Side-chain replacements in a nanobody against an opine dehydrogenase domain-containing protein

The surface our nanobody covers is a patch of short helices and loops, with exposed hydrophobic side chains in the middle, a glutamate on one side, and on the other a glycine-containing loop whose backbone is open to hydrogen bonding. It belongs to an opine dehydrogenase domain-containing protein from Eubacteriales.

Here is the target sequence, which may be a single domain of that protein: MEHVLCACTMFGEQAGSDTLEHYFVSTGFIDLLPLALEIAGELGLGNEEMIEAICKVADKCSIYPPIINRGAWFTKVYKEKLLEARADILVYKKCRR

And here is the starting nanobody: QWQLVESGGGLVQAGGSLRLSCTASGFTYDIYLMGWYRQTAGNEREWVALIFDVGIAIYADSVKGRFTISRDNAKNTVYLQMNSLKPEDTAVYYCTAYTFDSSGNTIQYWGQGTPVTVSS

Here is the predicted structure of the unmutated complex.
Amino acid sequence: MEHVLCACTMFGEQAGSDTLEHYFVSTGFIDLLPLALEIAGELGLGNEEMIEAICKVADKCSIYPPIINRGAWFTKVYKEKLLEARADILVYKKCRR
Amino acid sequence: QWQLVESGGGLVQAGGSLRLSCTASGFTYDIYLMGWYRQTAGNEREWVALIFDVGIAIYADSVKGRFTISRDNAKNTVYLQMNSLKPEDTAVYYCTAYTFDSSGNTIQYWGQGTPVTVSS
């Protein structure tokens, strides 16, 4: 069973475009990067999870955008998506051994 | 051994200016993001400004238009020009740097801090 990461499906395959700043700029959340770094650090999660999670946040935002408090919305949603990203990445890596 | 060495703090009157600098050395991995946090007595450390190795800078709302961050990649040095200082800017300012290790994990490093006092 092949598991496709969200970042790959959101932006397609691009040579040399897998930087943290690229994904945060492209999704429109670059201003919240300090908050994202804090949340990921508290969870012990790194670059792969952060990138996958911000792509998932962008998907969620397109359907259920924040109305009143963007910062509070992001804190809750990004943490949720980081945990989902961790699970997806672990499955992805096991399937590709 | 890695180091983050801050300088440029001190005492200044409200409305005045200071320029902080921070030089990174001894890092095994490339520093992709550098910048400044600050901490007031009894409060949590808060971010102030961060700048990517490619020059993109972001600022906390409280300092936009007054503070400017810049970076000299050849010297691994980040600068914070602080203008129009207010008593509310009084804090210990901490240099920070972010790297990715060989496994792709983000590691955050901290300087020892430099005190800034803005008197009214």

Every structure and binding effect we discuss is computed, and none is measured. Numbering runs sequentially along each chain, without an antibody scheme.

At the start, the binder's W47, L50 and I58 rest on target P34, and its F52 lies against target E21, I30 and L33. In CDR1, Y32 meets target L20. In CDR3, Y98 covers target L37, F100 touches target L20 and N47, and G104 shares a backbone hydrogen bond with that asparagine. Each variant is made from the best design so far, the working design, and compared with it. Replacements are always in the binder.

We begin with V54S+N105R, and predicted binding is improved. In CDR2, the valine only leans on target E21, whereas serine hydrogen-bonds to it. In CDR3, the asparagine grazes target G46, whereas the longer arginine donates a hydrogen bond to the backbone of target G44. Either new bond could be responsible, and both replacements enter the working design.

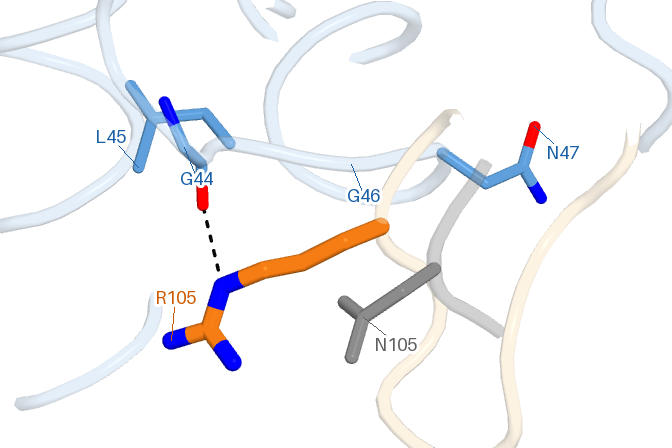
N105R is shown with the old side chain in gray, the new one in orange, and target G44, L45, G46 and N47 in blue. Each close-up shows one of several predicted models, with close polar atoms joined by dashes; the text counts only contacts that most of the models share.

T106V is expected to help a great deal. Threonine makes only glancing contact here. Valine, similar in shape but with a methyl in place of the hydroxyl, settles against target L37 and G41 and forms a backbone hydrogen bond with target L45, suggesting that this spot prefers a nonpolar group. Binder F100 also gains packing, although R105 gives up its hydrogen bond. We keep V106.

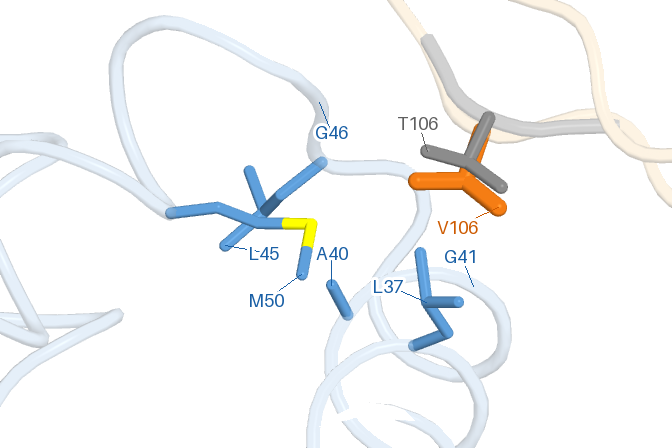
T106V is shown among target L37, G41, L45 and M50.

With I58V, predicted binding is reduced. This CDR2 isoleucine spans target I30 and P34, while valine, one carbon shorter, reaches only I30. Binder F100 also loses target L20. Thinner hydrophobic coverage is the likely cost, and I58 stays.

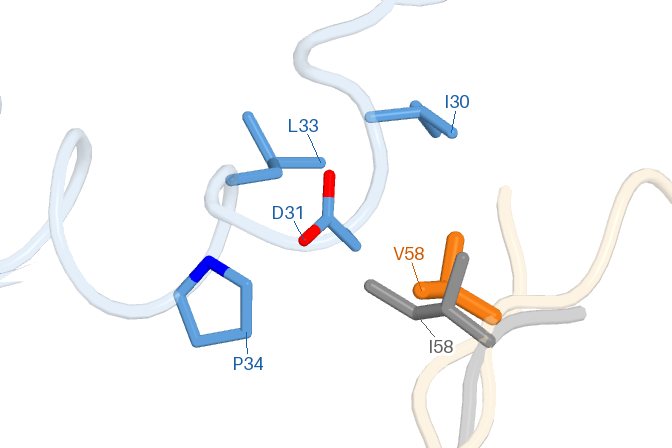
I58V appears beside target I30, D31, L33 and P34.

R105N, which restores the starting asparagine, scores far below the working design. Arginine lies along target G44, but asparagine only skims that loop. Next door, binder V106 loses target G41 and its backbone bond to target L45, and F100 loses target G46. Position 105 therefore seems to help seat its CDR3 neighbors, and we retain arginine.

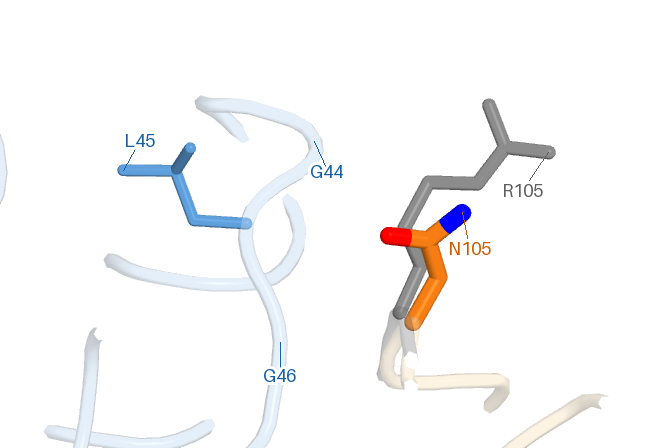
R105N is drawn with target G44, L45 and G46.

F52I is predicted to be neutral. The smaller CDR2 side chain holds on to target E21 and L33 but lets go of I30. Elsewhere, binder Y32 gains hydrogen bonds and packing with target E21, while F100 loses target G46. The gains and losses may cancel, and the working design keeps F52.

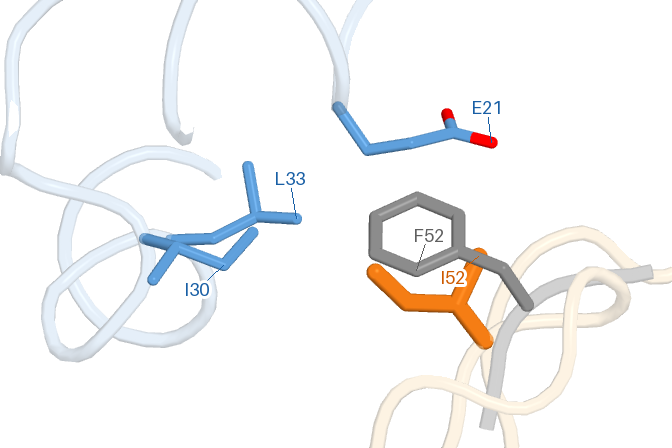
F52I is seen with target E21, I30 and L33.

Next, Y32V+G104Q is computed to be unfavorable. The tyrosine touches target L20 and L37, and valine finds no lasting contact in its place. Glutamine at 104 preserves glycine's backbone bond to target N47. The visible loss is thus at 32, although the pair cannot tell us whether replacing glycine also has a cost. Neither is kept.

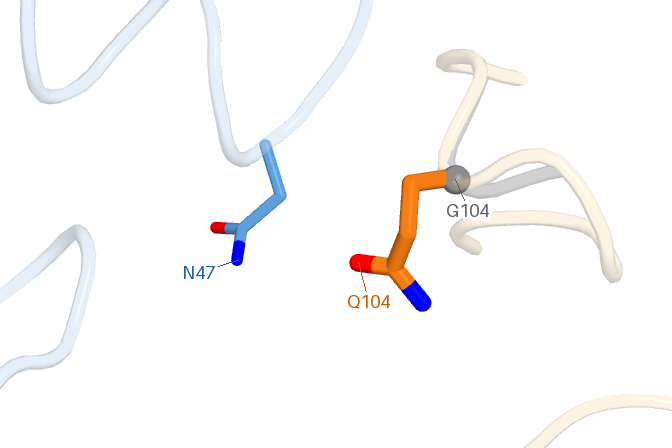
G104Q is shown next to target N47.

I58L+G104F scores far below the working design. Beforehand, I58 covers target I30 and P34, and G104 bonds to the backbone of target N47. Afterward, the nanobody cannot be placed on the target with confidence, so we have no new contacts to explain the result. We set the pair aside.

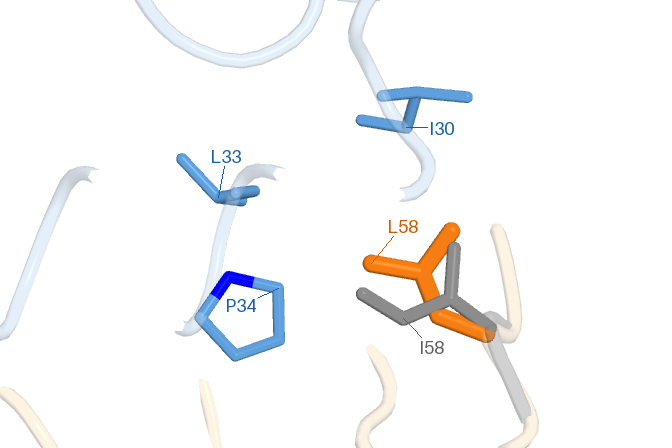
I58L is shown near target I30, L33 and P34, with the variant laid onto the earlier design's pose.

For F100L+R105V, predicted binding is sharply reduced. Phenylalanine stretches across target L20, G46 and N47, and leucine retains only N47. Valine at 105 still touches target G44, as arginine does. Binder G104 loses its backbone bond, V106 loses target G41, and CDR2 shifts its contacts, picking up target S17. The missing ring is a plausible cause, though it is not isolated here. Both replacements are dropped.

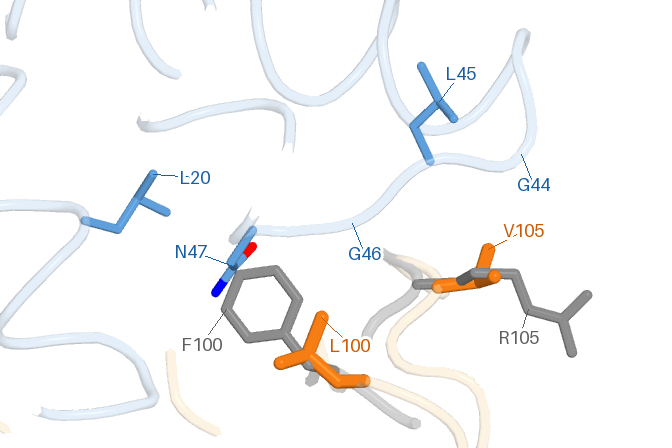
F100L+R105V is drawn with target L20, G44, G46 and N47.

S54R+V106M is predicted to be strongly deleterious. Position 54 trades its hydrogen bond to target E21 for a salt bridge with target D18. Methionine at 106 keeps target L37 but loses G41 and the backbone bond to L45, and binder F100 loses target L20. A long, flexible side chain may seat the loop less well, although the arginine could share the blame. We keep neither.

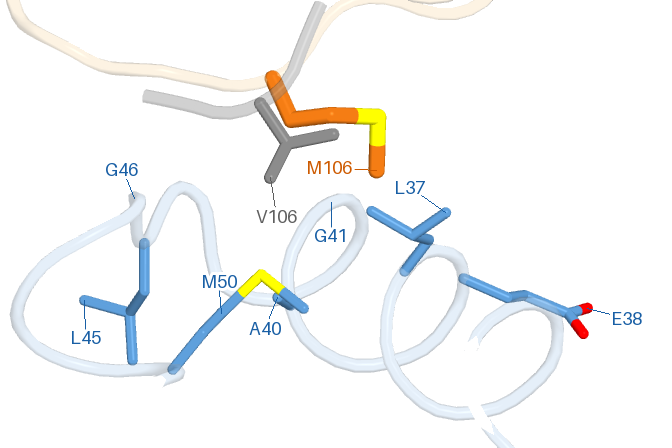
V106M appears among target L37, E38, G41, L45 and M50.

V106A is expected to hurt badly. Valine's contacts with target L37 and G41 and its backbone bond to target L45 give way to a faint touch on target G46. Binder F100 and R105 lose contacts with the same loop. Alanine has the same backbone groups as valine, so we infer that the bond depends on a well-fitting side chain to position it. The working design is unchanged.

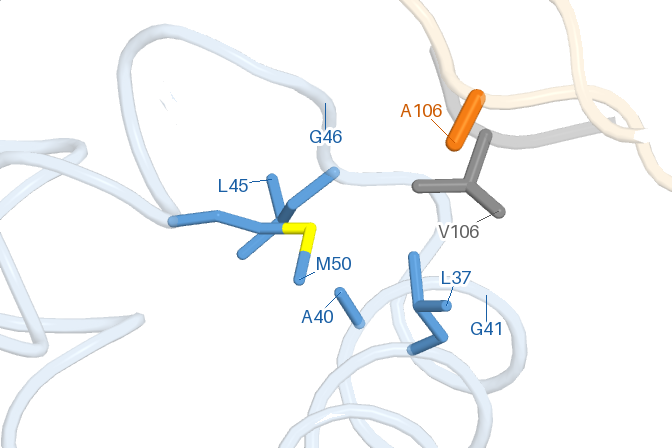
V106A is shown with target L37, G41, L45 and G46.

Now take Y32K+V106L, which scores above the working design. Lysine exchanges the tyrosine's contacts with target L20 and L37 for a salt bridge with target E21, perhaps also offsetting the negative charge of binder D53 nearby. Leucine no longer touches target G41 but preserves the L37 contact and the L45 backbone bond. Binder I58 gains target L33 and F100 gains target M50, while F52 loses target I30. We cannot divide the credit, and both replacements are carried forward.

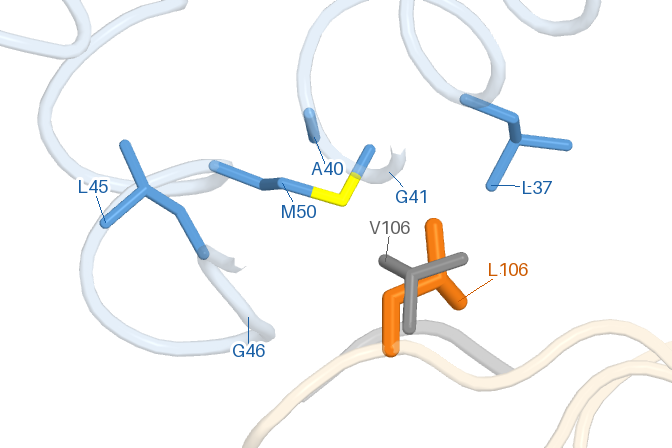
V106L is seen among target L37, G41, L45 and M50.

I58W+R105L is computed to be highly unfavorable. Isoleucine now fits against target I30, L33 and P34, whereas tryptophan meets I30 and D31, leaving part of the hydrophobic patch. Leucine at 105 touches target G44 and L45, but its side chain cannot supply arginine's hydrogen bond to G44. Either loss may matter, and the pair is not adopted.

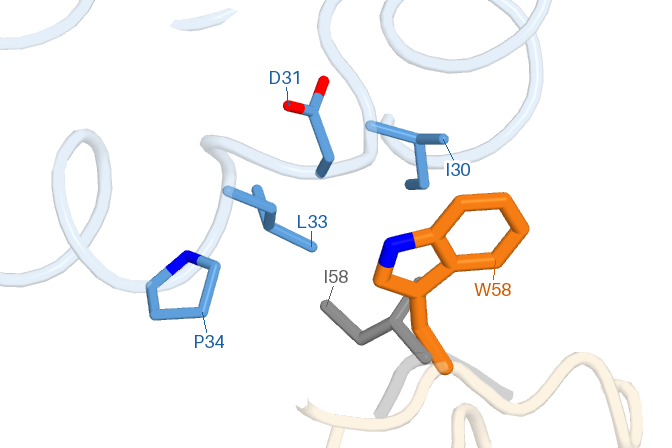
I58W is drawn beside target I30, D31, L33 and P34.

With I56N+I58W, predicted binding is reduced. In CDR2, asparagine adds a hydrogen bond to the contact that I56 makes with target E21. Tryptophan bonds to that glutamate too, and lies on target V25 and I30, away from L33 and P34. Meanwhile, the K32 salt bridge disappears and F100 loses target M50. New partners for the glutamate may simply displace an existing one. Both isoleucines stay.

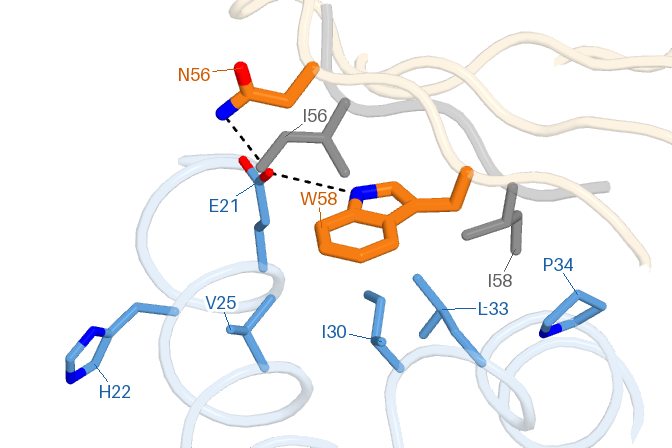
I56N+I58W appears with target E21, V25, I30, L33 and P34.

L50W+I56N scores far below the working design. The framework leucine only brushes target P34 and L37, and tryptophan presses on both. N56 again hydrogen-bonds to target E21, and binder Y37 gains a bond to target E38. Yet K32 again loses its salt bridge, and F100 its contact with target M50. Those losses, or the strain of fitting a large ring, may outweigh the additions. We discard the pair.

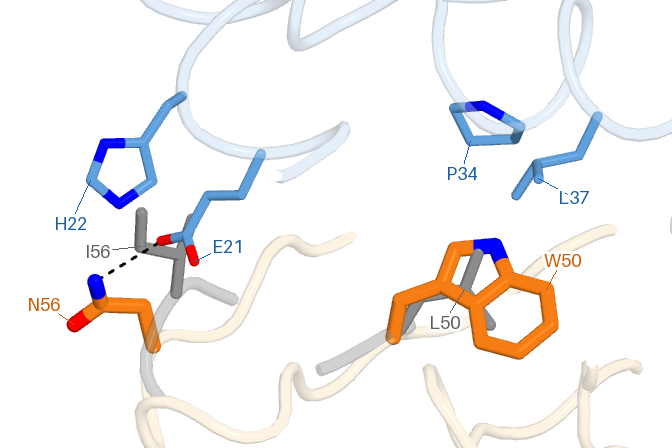
L50W+I56N is shown with target E21, H22, P34 and L37.

I58V+R105V leaves predicted binding essentially unchanged. V58 keeps target I30 and swaps L33 and P34 for D31. V105 stays against target G44 without the hydrogen bond, and binder F52 gains target L20. Recall that I58V alone is unfavorable in the earlier background, a difference the contacts do not clearly explain. Arginine's hydrogen bond, at least, appears dispensable here. The working design remains as it is.

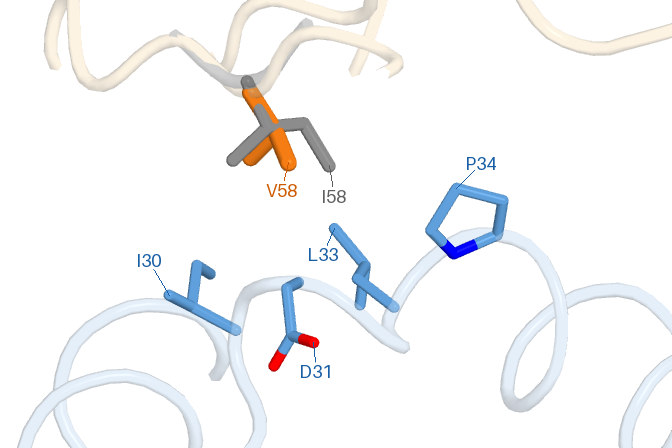
I58V is seen alongside target I30, D31, L33 and P34.

F100L by itself is predicted to be strongly deleterious. The ring reaches target L20, G46, N47 and M50, and leucine reaches only N47. The losses spread: binder K32 loses its salt bridge, and L106 loses both target L37 and the backbone bond to target L45. With the replacement isolated, we can infer that the ring helps organize the surrounding interface. F100 stays.

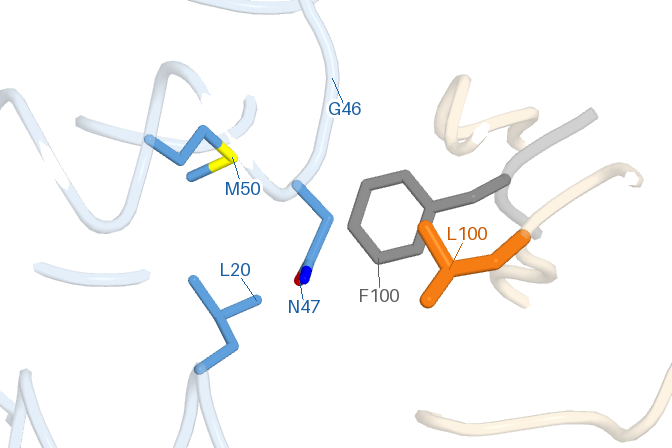
F100L is drawn among target L20, G46, N47 and M50.

I56R+F100Y is expected to hurt severely. Where isoleucine simply touches target E21, arginine forms a salt bridge and extends over target V25 and I30, but binder K32 loses its own bridge. Tyrosine hydrogen-bonds to target N47 while giving up L20 and M50, and binder L106 loses its backbone bond. Competition for the glutamate and a hydroxyl drawing the ring away from nonpolar neighbors are both plausible causes. Neither replacement is kept.

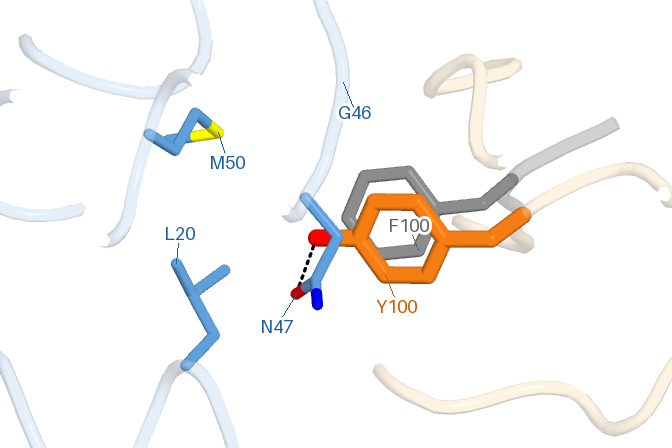
F100Y appears with target L20, G46, N47 and M50.

The best design overall is therefore Y32K+V54S+N105R+T106L. It scores far above the starting nanobody, and its interface is modelled with confidence.

Its sequence is: QWQLVESGGGLVQAGGSLRLSCTASGFTYDIKLMGWYRQTAGNEREWVALIFDSGIAIYADSVKGRFTISRDNAKNTVYLQMNSLKPEDTAVYYCTAYTFDSSGRLIQYWGQGTPVTVSS

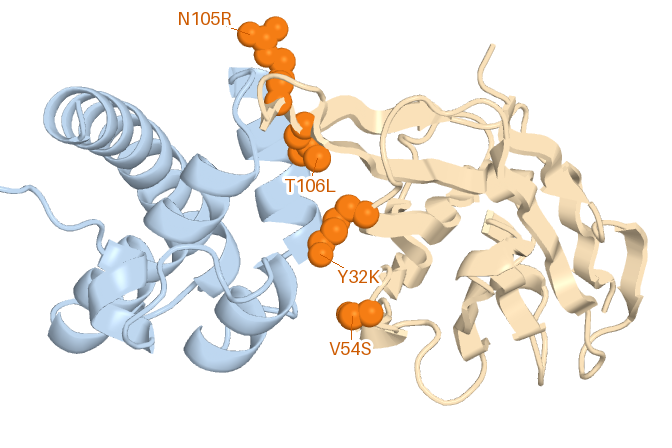
The whole final complex is shown with the target in pale blue, the binder in pale orange, and the side chains that differ from the start as orange spheres.

So what does this target want from a binder? The predictions favor a CDR3 held closely against target G44 through N47, with backbone hydrogen bonds from binder positions 104 and 106. They favor phenylalanine at 100, spanning target L20 and M50, and a branched hydrophobic residue, valine or leucine, at 106 against target L37. Position 105 appears to need firm contact with target G44, which arginine supplies and valine can also provide in one pairing.

Across the rest of the site, they favor isoleucine at 58 over target I30, L33 and P34, while 52 accepts either phenylalanine or isoleucine. Around target E21, the preferred arrangement is lysine at 32 and serine at 54, though each is tested only alongside another replacement.

The predictions argue against leucine at 100, asparagine at 105, and alanine or threonine at 106. Less directly, paired variants caution against tryptophan at 50 or 58, larger residues in place of G104, and polar residues at 56 that may compete for target E21. On this surface, an added contact is seldom computed to pay when it comes at the expense of those already holding the loops in place.